Engineer: The site on this TIGR02453 family protein mixes aromatic rings with charged loop residues, so a binder has to cover greasy surface without stranding polar groups. Our binder is a nanobody, numbered sequentially rather than by an antibody scheme.

The target sequence is: MLEPQTLTFLKQLKKNNNKPWFDAHRAQYEAARIDFQNFIQLVIDRLQQSDPSITGTIARNCMFRINRDIRFSNDKTPYKTNFGASIKTGGRKSGLAGYYFHLEPGSSFVGGGLWMPEAPALKAVRQEIDYNWDEFQAIIKAKTFQKNFGDVYSADEIRLSTVPKGYEKDNPAIEYLKLKSFIAETSITDEELFTASLHKKTVAAFEALQPLLQFINRAITD

The starting nanobody is: DVQLVESGGGLVQPGGSLRLSCAASGFVFDTITMGWFRQAPGKEREFIGAIDGETGKTFYAVSEKGRFTISRDNSKNTLYLQMNSLRPEDTAVYYCAAEQKGYGFQESTIYWGQGTLVTVSS

Backbone model:
């Protein structure tokens, strides 16, 4: 479970997103970051028992920075209002699909997949879905996947409006082939964050995701 | 591999115009925010402007006063910077940059080109 002050810090940061306030509250930031990091390490330690590809992963190396890179942004607020951890082979910056825990007041979720891959990886995943459509369907229709996620996430901002080059509009997989990202997520309520079973819920969701991650990563690596 | 390759720099007289190009590869081009920065001798790299990957809308640094126009051609995976009414203080190395936004599943990453020199001098 997480400490209540971890979520309280993120709420206060949202209201006071500026460098002077952050510098004055750096001790609260560090306590919150360490609490989240310790929770992620507990999840990794459990998860690596069913996923050898992440054996030896250290939670500190999975943590996203709190700073925003605002150089390309009209919104100049300097800090994220969430913590995030990405758990995957090759580290959080690898081009592979992985697990993700998102900690944000009122908007927390767990899940994973492959977000906005480079063009060769996107092509490879589309080819894998097309060639192995029955396997892909079995993954997304599995009871544990359905219970945790329902389906792969689909929204206009991550979907082509037209048929991808090299495929036909009547392809049985077409709605998945149009995706630019292959992710699944399930919400975590603020109340659930403080339960002793949070790590069990998290690991169960991640284990339900493993077949999809394996399918994607197989396509990317060969 | 992601690559950004700028071209079109060179010597131009004050009041002149120049069009820079940035060829991008290794991206899903219509998902990526791309923009231009410059670095004058002895100064920090400064933002000029960008095209948002999702919306296609351009935005410019607050200090930019309308002499520069950013556009892109998705069919050629190329970003452009049209610079008009050039002045000696526009002399700089101009960098193409791309931001792959990580909307919670990964951190955002900025990729940089190697730069192209623009010299504005009589």
């Amino acid at each position: 479970m997480l400490e209540p002050q971890t979520l309280t810090f993120l709420k206060q940061l949202k209201k006071n997103n500026n460098k002077p306030w952050f510098d004055a509250h750096r001790a609260q930031y560090e306590a919150a970051r360490i609490d989240f990091q310790n929770f992620i390490q507990l999840v990794i330690d459990r998860l690596q028992q069913s996923d050898p590809s992440i054996t030896g992963t250290i939670a500190r190396n999975c943590m996203f920075r709190i700073n925003r890179d605002i150089r390309f942004s009209n919104d100049k607020t300097p800090y994220k209002t969430n913590f995030g951890a990405s758990i995957k082979t090759g580290g959080r910056k690898s081009g592979l699909a992985g697990y993700y825990f998102h900690l944000e007041p009122g908007s927390s979720f767990v899940g994973g997949g492959l977000w906005m891959p480079e063009a060769p990886a996107l092509k490879a995943v589309r080819q894998e879905i097309d060639y192995n459509w029955d396997e892909f369907q079995a993954i997304i229709k599995a009871k544990t996947f359905q219970k945790n996620f329902g389906d792969v996430y689909s929204a206009d901002e991550i979907r082509l409006s037209t048929v991808p080059k090299g495929y036909e509009k009547d392809n049985p997989a077409i709605e998945y082939l149009k995706l630019k990202s292959f992710i699944a997520e399930t919400s975590i309520t603020d109340e659930e964050l403080f339960t002793a079973s949070l790590h069990k819920k998290t690991v169960a969701a991640f284990e339900a995701l493993q077949p999809l991650l394996q399918f994607i990563n197989r396509a990317i690596t060969d | 591999d992601v690559q950004l390759v700028e071209s079109g720099g060179g010597l131009v007289q004050p009041g002149g115009s120049l069009r820079l190009s940035c060829a991008a590869s290794g991206f899903v081009f219509d998902t990526i925010t791309m923009g231009w920065f410059r670095q004058a001798p002895g100064k920090e790299r400064e933002f000029i402007g960008a095209i948002d990957g999702e919306t296609g809308k351009t935005f410019y640094a607050v200090s930019e006063k309308g002499r520069f126009t950013i556009s892109r051609d998705n069919s050629k995976n190329t970003l452009y910077l049209q610079m008009n009414s050039l002045r000696p203080e526009d002399t700089a190395v101009y960098y193409c940059a791309a931001e792959q936004k990580g909307y919670g599943f990964q951190e955002s990453t900025i990729y940089w080109g190697q730069g192209t020199l623009v010299t504005v001098s009589s």

Analyst: All the structures and binding outcomes we discuss are computed predictions, not measurements.

Engineer: The first round is G102S, in CDR3. How does it fare?

Analyst: It ranks about level with the start, which stays the running best. Binder Gly102 only grazes target Trp115, and serine finds no lasting contact. Binder Gln106 also loses its hydrogen bond to that tryptophan's backbone, at no evident cost.

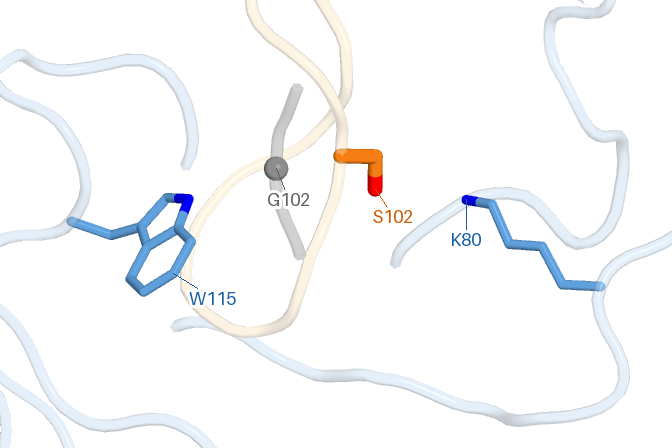
G102S beside target Lys80 and Trp115, with the old side chain gray, the new one orange and target residues blue. The close-ups each come from a single predicted structure, whose polar contacts are dashed; some don't hold up in repeat predictions, and the text doesn't count them.

Engineer: What about Q106L, further along CDR3?

Analyst: That ranks worse. Leucine's side chain cannot make glutamine's hydrogen bond to the backbone of target Trp115, and the variant has no reliable placement. Polarity may matter here, though the previous round lost that same bond harmlessly.

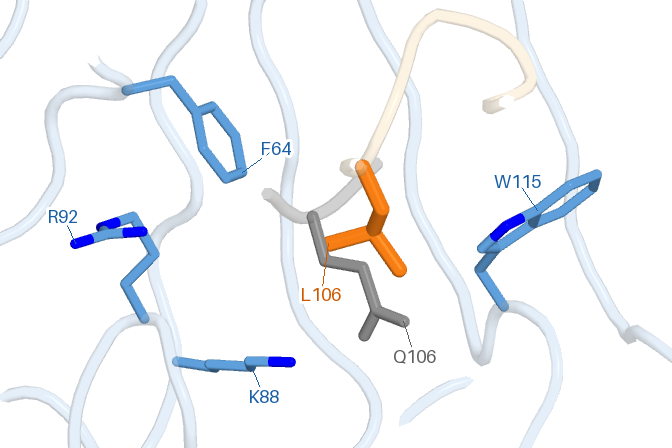
Q106L with target Phe64, Lys88, Arg92 and Trp115.

Engineer: And A97Y, at the base of CDR3?

Analyst: The rank hardly moves. Both residues rest against target Phe72, but the binder shifts. Its Tyr103 gains target Tyr100 and Phe109, while contacts with target Glu118 and Ala119 disappear. Gains and losses may cancel, and alanine stays.

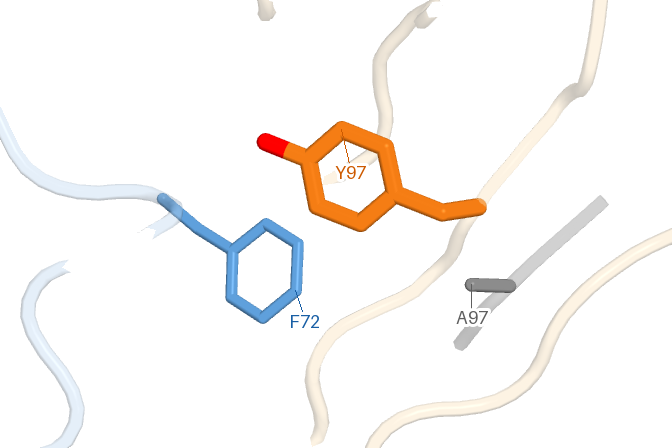
A97Y beside target Phe72.

Engineer: Next is Y103I, also in CDR3.

Analyst: It ranks much the same and is not kept. Tyrosine lies against target Trp115, which isoleucine scarcely reaches, so that contact seems dispensable in this design.

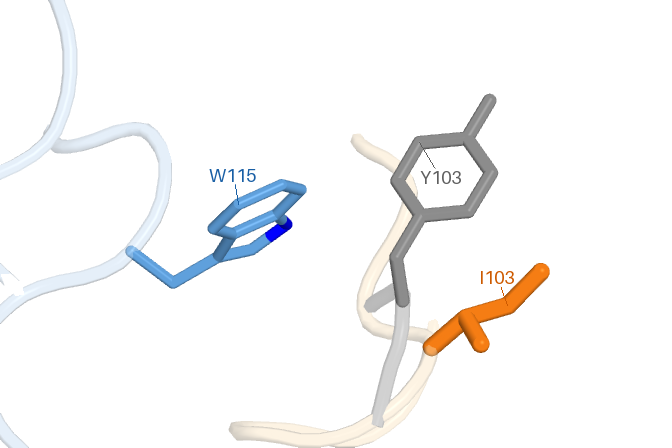
Y103I beside target Trp115.

Engineer: How does the neighboring swap, G104Y, do?

Analyst: It ranks better and becomes the running best. Glycine offers just a backbone hydrogen bond to target Tyr100, whereas the new ring nestles among target Tyr100, Phe109, Trp115 and Ile183. Covering that hydrophobic patch probably explains the gain, although nearby contacts rearrange too, with binder Gln106 now reaching target Phe64.

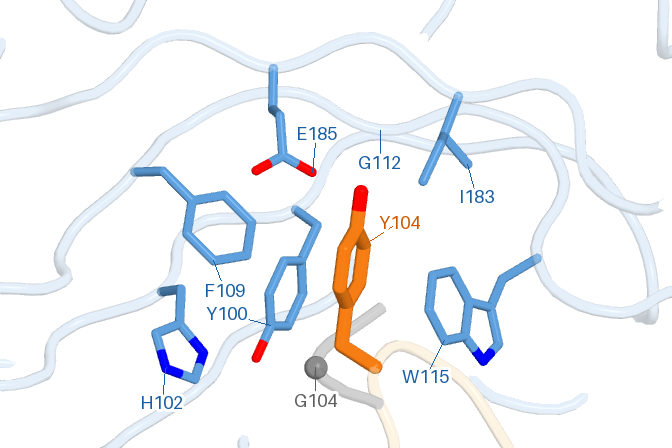
G104Y with target Tyr100, Phe109, Trp115 and Ile183.

Engineer: Now V28F in CDR1, together with Y104I and I110E in CDR3?

Analyst: The combination ranks far worse and is dropped. Beforehand, binder Val28 touches target Ala119, binder Tyr104 covers the aromatic patch, and binder Ile110 sits against target Arg71 and Phe72. Afterwards there is no trustworthy pose. Removing a ring or putting a charge beside phenylalanine could hurt, but no single swap can be blamed.

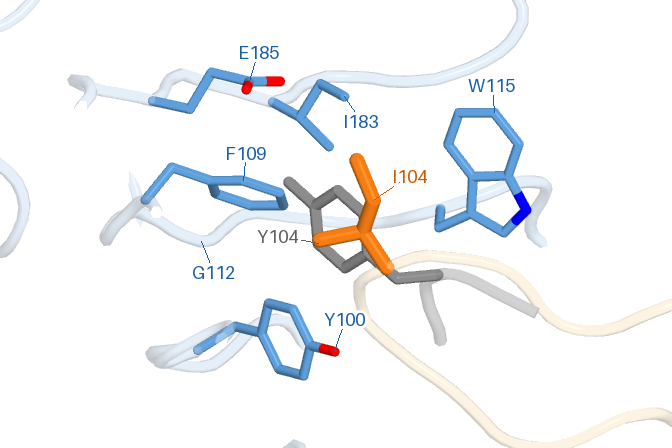
Y104I with target Tyr100, Phe109, Trp115 and Ile183.

Engineer: What does F105G do in CDR3?

Analyst: It leaves the rank essentially unchanged, so phenylalanine stays. Its packing against target Trp115 goes, as does that of binder Tyr104, and glycine merely brushes target Lys80. The contacts don't explain why this costs so little.

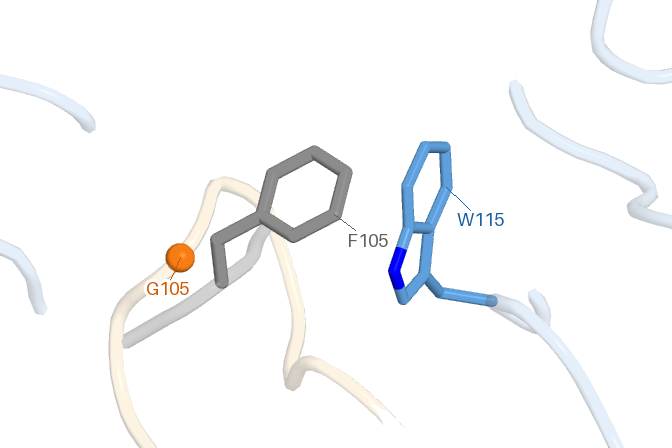
F105G beside target Trp115.

Engineer: And E99Y, earlier in that loop?

Analyst: This one ranks worse. Binder Glu99 leans on target Phe72 and lies near the like charge of target Asp69. Tyrosine removes that apparent repulsion and touches both. Other CDR3 contacts reshuffle, with binder Gly102 losing a hydrogen bond to target Trp115, which might contribute.

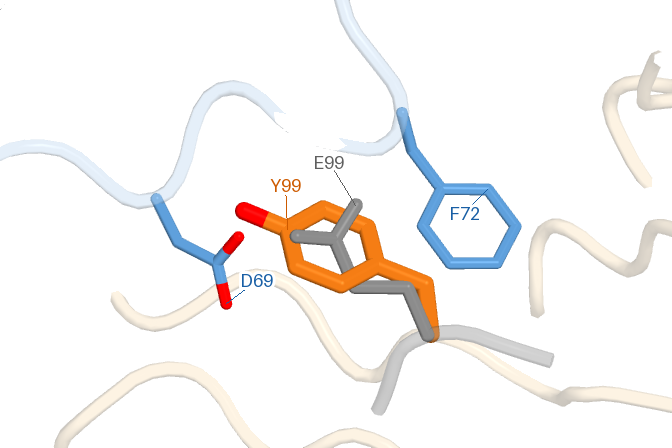
E99Y with target Asp69 and Phe72.

Engineer: How about E99F, the same ring without the hydroxyl?

Analyst: It also ranks worse, and glutamate remains. Phenylalanine meets the same two target residues with no reshuffling elsewhere, so neither the hydroxyl nor the rearrangement accounts for both results. Perhaps a bulky ring fits poorly beside target Asp69, whose charge needs water or polar partners.

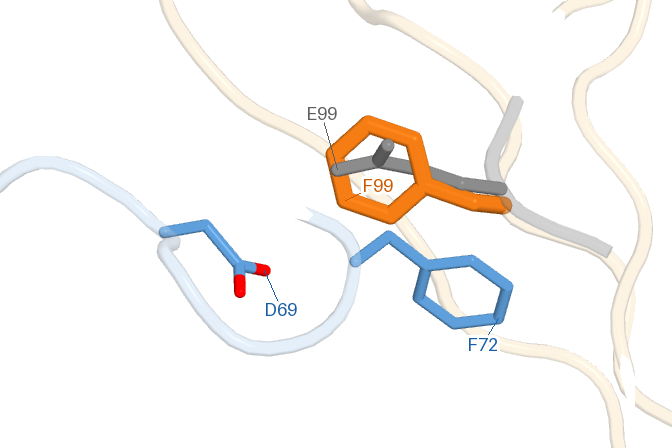
E99F with target Asp69 and Phe72.

Engineer: Over in CDR1, what comes of V28K?

Analyst: There is no real change in rank, and valine is retained. Lysine gives up the contact with target Ala119 and finds no stable partner, suggesting that this packing contributes little.

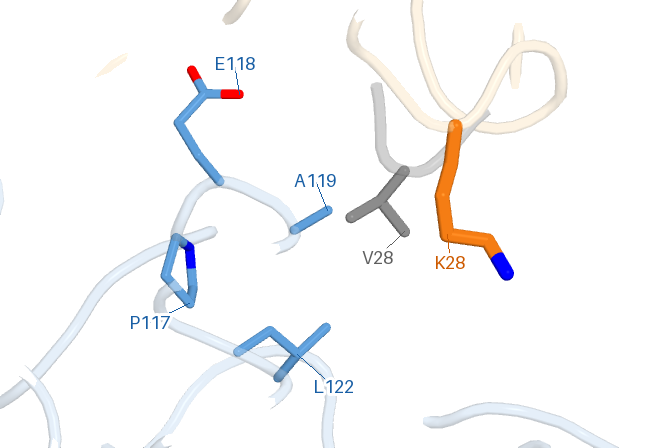
V28K with target Pro117, Glu118, Ala119 and Leu122.

Engineer: And G35R, at the end of CDR1?

Analyst: It ranks far worse. Glycine sits just within reach of target Phe72, and with arginine the binder cannot be placed with confidence. A long, charged side chain probably crowds the space that receives the target's ring.

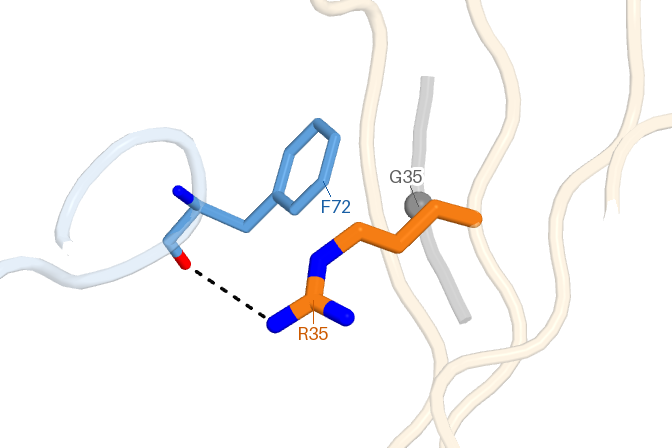
G35R beside target Phe72.

Engineer: What about G26L, at the loop's other end?

Analyst: It roughly ties with the running best and is set aside. Glycine skims target Ala119, and leucine holds no contact, so the extra bulk seems to have room but nothing to grip.

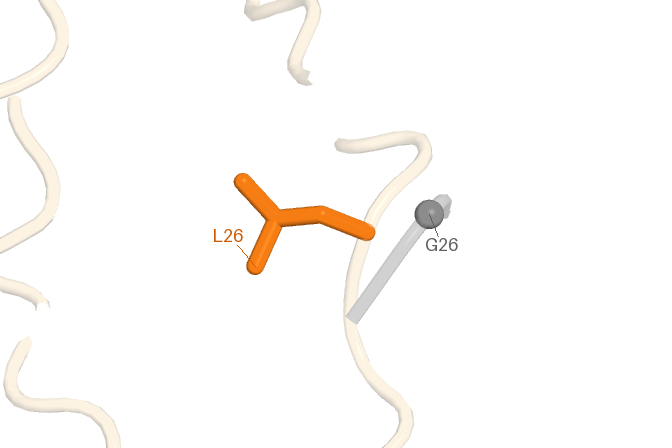
G26L, with no target residue near enough to be drawn.

Engineer: How does Q106L fare now that the binder carries Tyr104?

Analyst: Again it ranks worse. Here glutamine hydrogen-bonds to target Lys80, Asn82 and Tyr100. Leucine preserves the packing against target Phe64 and Tyr100 and the backbone bond to Lys80, but forfeits the side-chain bonds. Binder Tyr104 also slips off target Trp115. Both leucine rounds suggest that this position needs a polar tip.

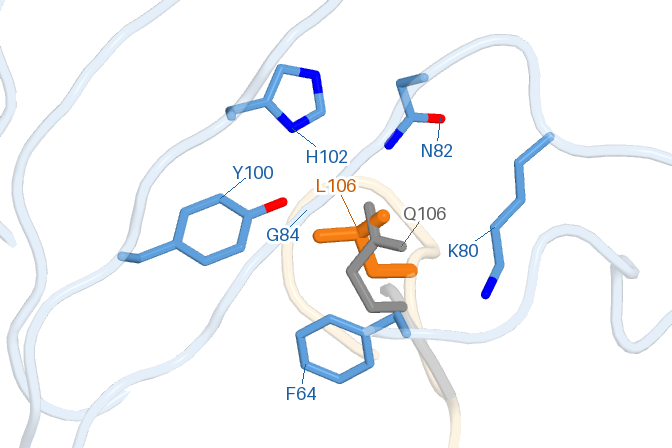
Q106L with target Phe64, Lys80, Asn82 and Tyr100.

Engineer: In CDR2, the swap is E54L.

Analyst: That ranks better and joins Tyr104 in the running best. Glutamate lies at the fringe of target Glu157, and leucine only brushes that residue and target Met116. With so little packing, relief of charge repulsion is plausible, but the contacts don't settle it. The gain comes despite binder Gln106 losing its hydrogen bond to target Tyr100.

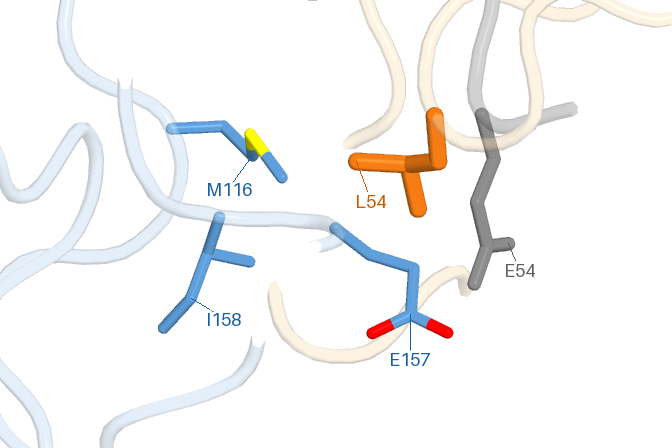
E54L with target Met116, Glu157 and Ile158.

Engineer: What happens with G102S, Y104G and Q106D together in CDR3?

Analyst: The trio ranks better, and all three are carried forward. Binder Ser102 lacks glycine's backbone bond to target Trp115, but binder Lys101 picks one up. Binder Asp106 keeps glutamine's packing and its bonds to target Lys80 and Asn82, and adds one to target Tyr100. A carboxylate may suit that cluster of hydrogen-bond donors.

Binder Gly104 gives up the aromatic patch and a hydrogen bond to target Glu185, yet in the resulting model binder Tyr103 makes those very contacts. Binder Gly26 also regains a backbone bond to target Ala119. The loop seems to work as a unit, and no swap can take the credit alone.

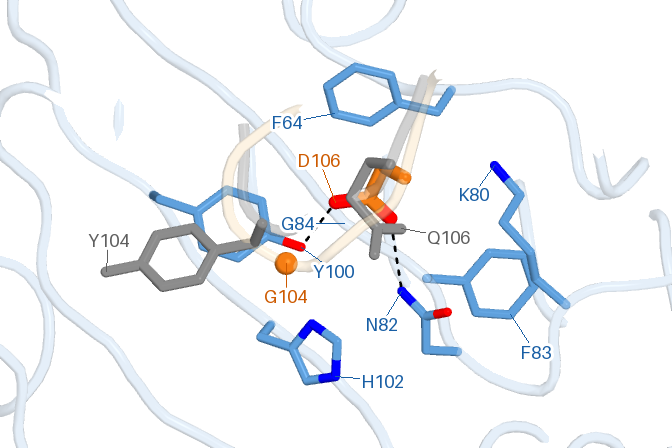
Q106D and Y104G with target Phe64, Lys80, Asn82, Tyr100 and His102.

Engineer: Back in CDR2, what about L54S?

Analyst: It ranks about the same, so leucine stays. Leucine hardly reaches target Glu157, and serine makes no persistent contact. That suggests the earlier gain comes from removing glutamate more than from adding a greasy side chain.

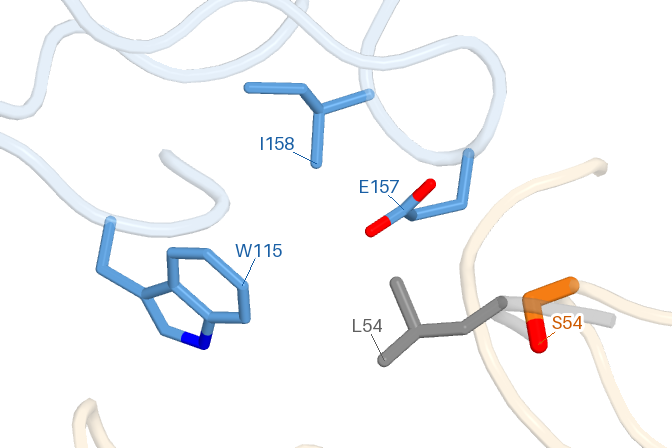
L54S with target Trp115, Glu157 and Ile158.

Engineer: Which design is best overall?

Analyst: The one that differs from the start by E54L, G102S and Q106D, with position 104 back at glycine. It ranks far better than the start, though its predicted interface is only moderately confident.

Its sequence is: DVQLVESGGGLVQPGGSLRLSCAASGFVFDTITMGWFRQAPGKEREFIGAIDGLTGKTFYAVSEKGRFTISRDNSKNTLYLQMNSLRPEDTAVYYCAAEQKSYGFDESTIYWGQGTLVTVSS

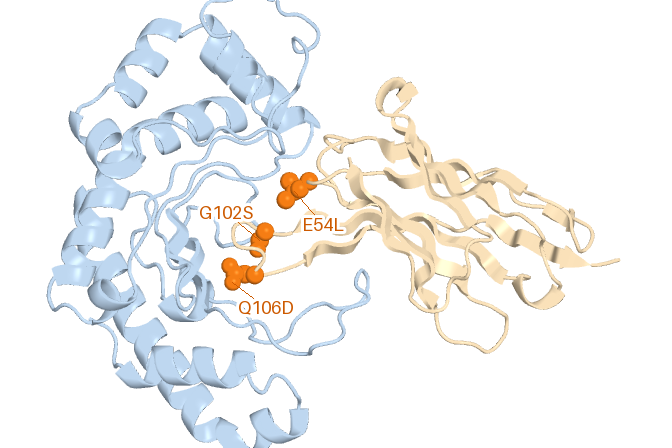
The final complex, with the target pale blue, the binder pale orange and side chains that differ from the start as orange spheres.

Engineer: So what does this target want from a binder?

Analyst: The predictions favor a CDR3 tyrosine over target Tyr100, Phe109, Trp115 and Ile183, supplied from binder position 103 or 104 depending on the rest of the loop. They favor a hydrogen-bonding side chain at binder position 106, aspartate in the best design, and an uncharged one at 54, near target Glu157.

In the model, binder Thr33, Phe37, Phe47, Phe59, Glu99 and Ile110 help enclose target Phe72, while binder Glu107 forms salt bridges with target Arg92 and Lys93, though most of these positions go untested. The single swaps at binder positions 26, 28 and 105 matter little. What the predictions disfavor in the binder is leucine at 106, a ring in place of Glu99 and, most strongly, arginine in place of Gly35, where target Phe72 appears to need room.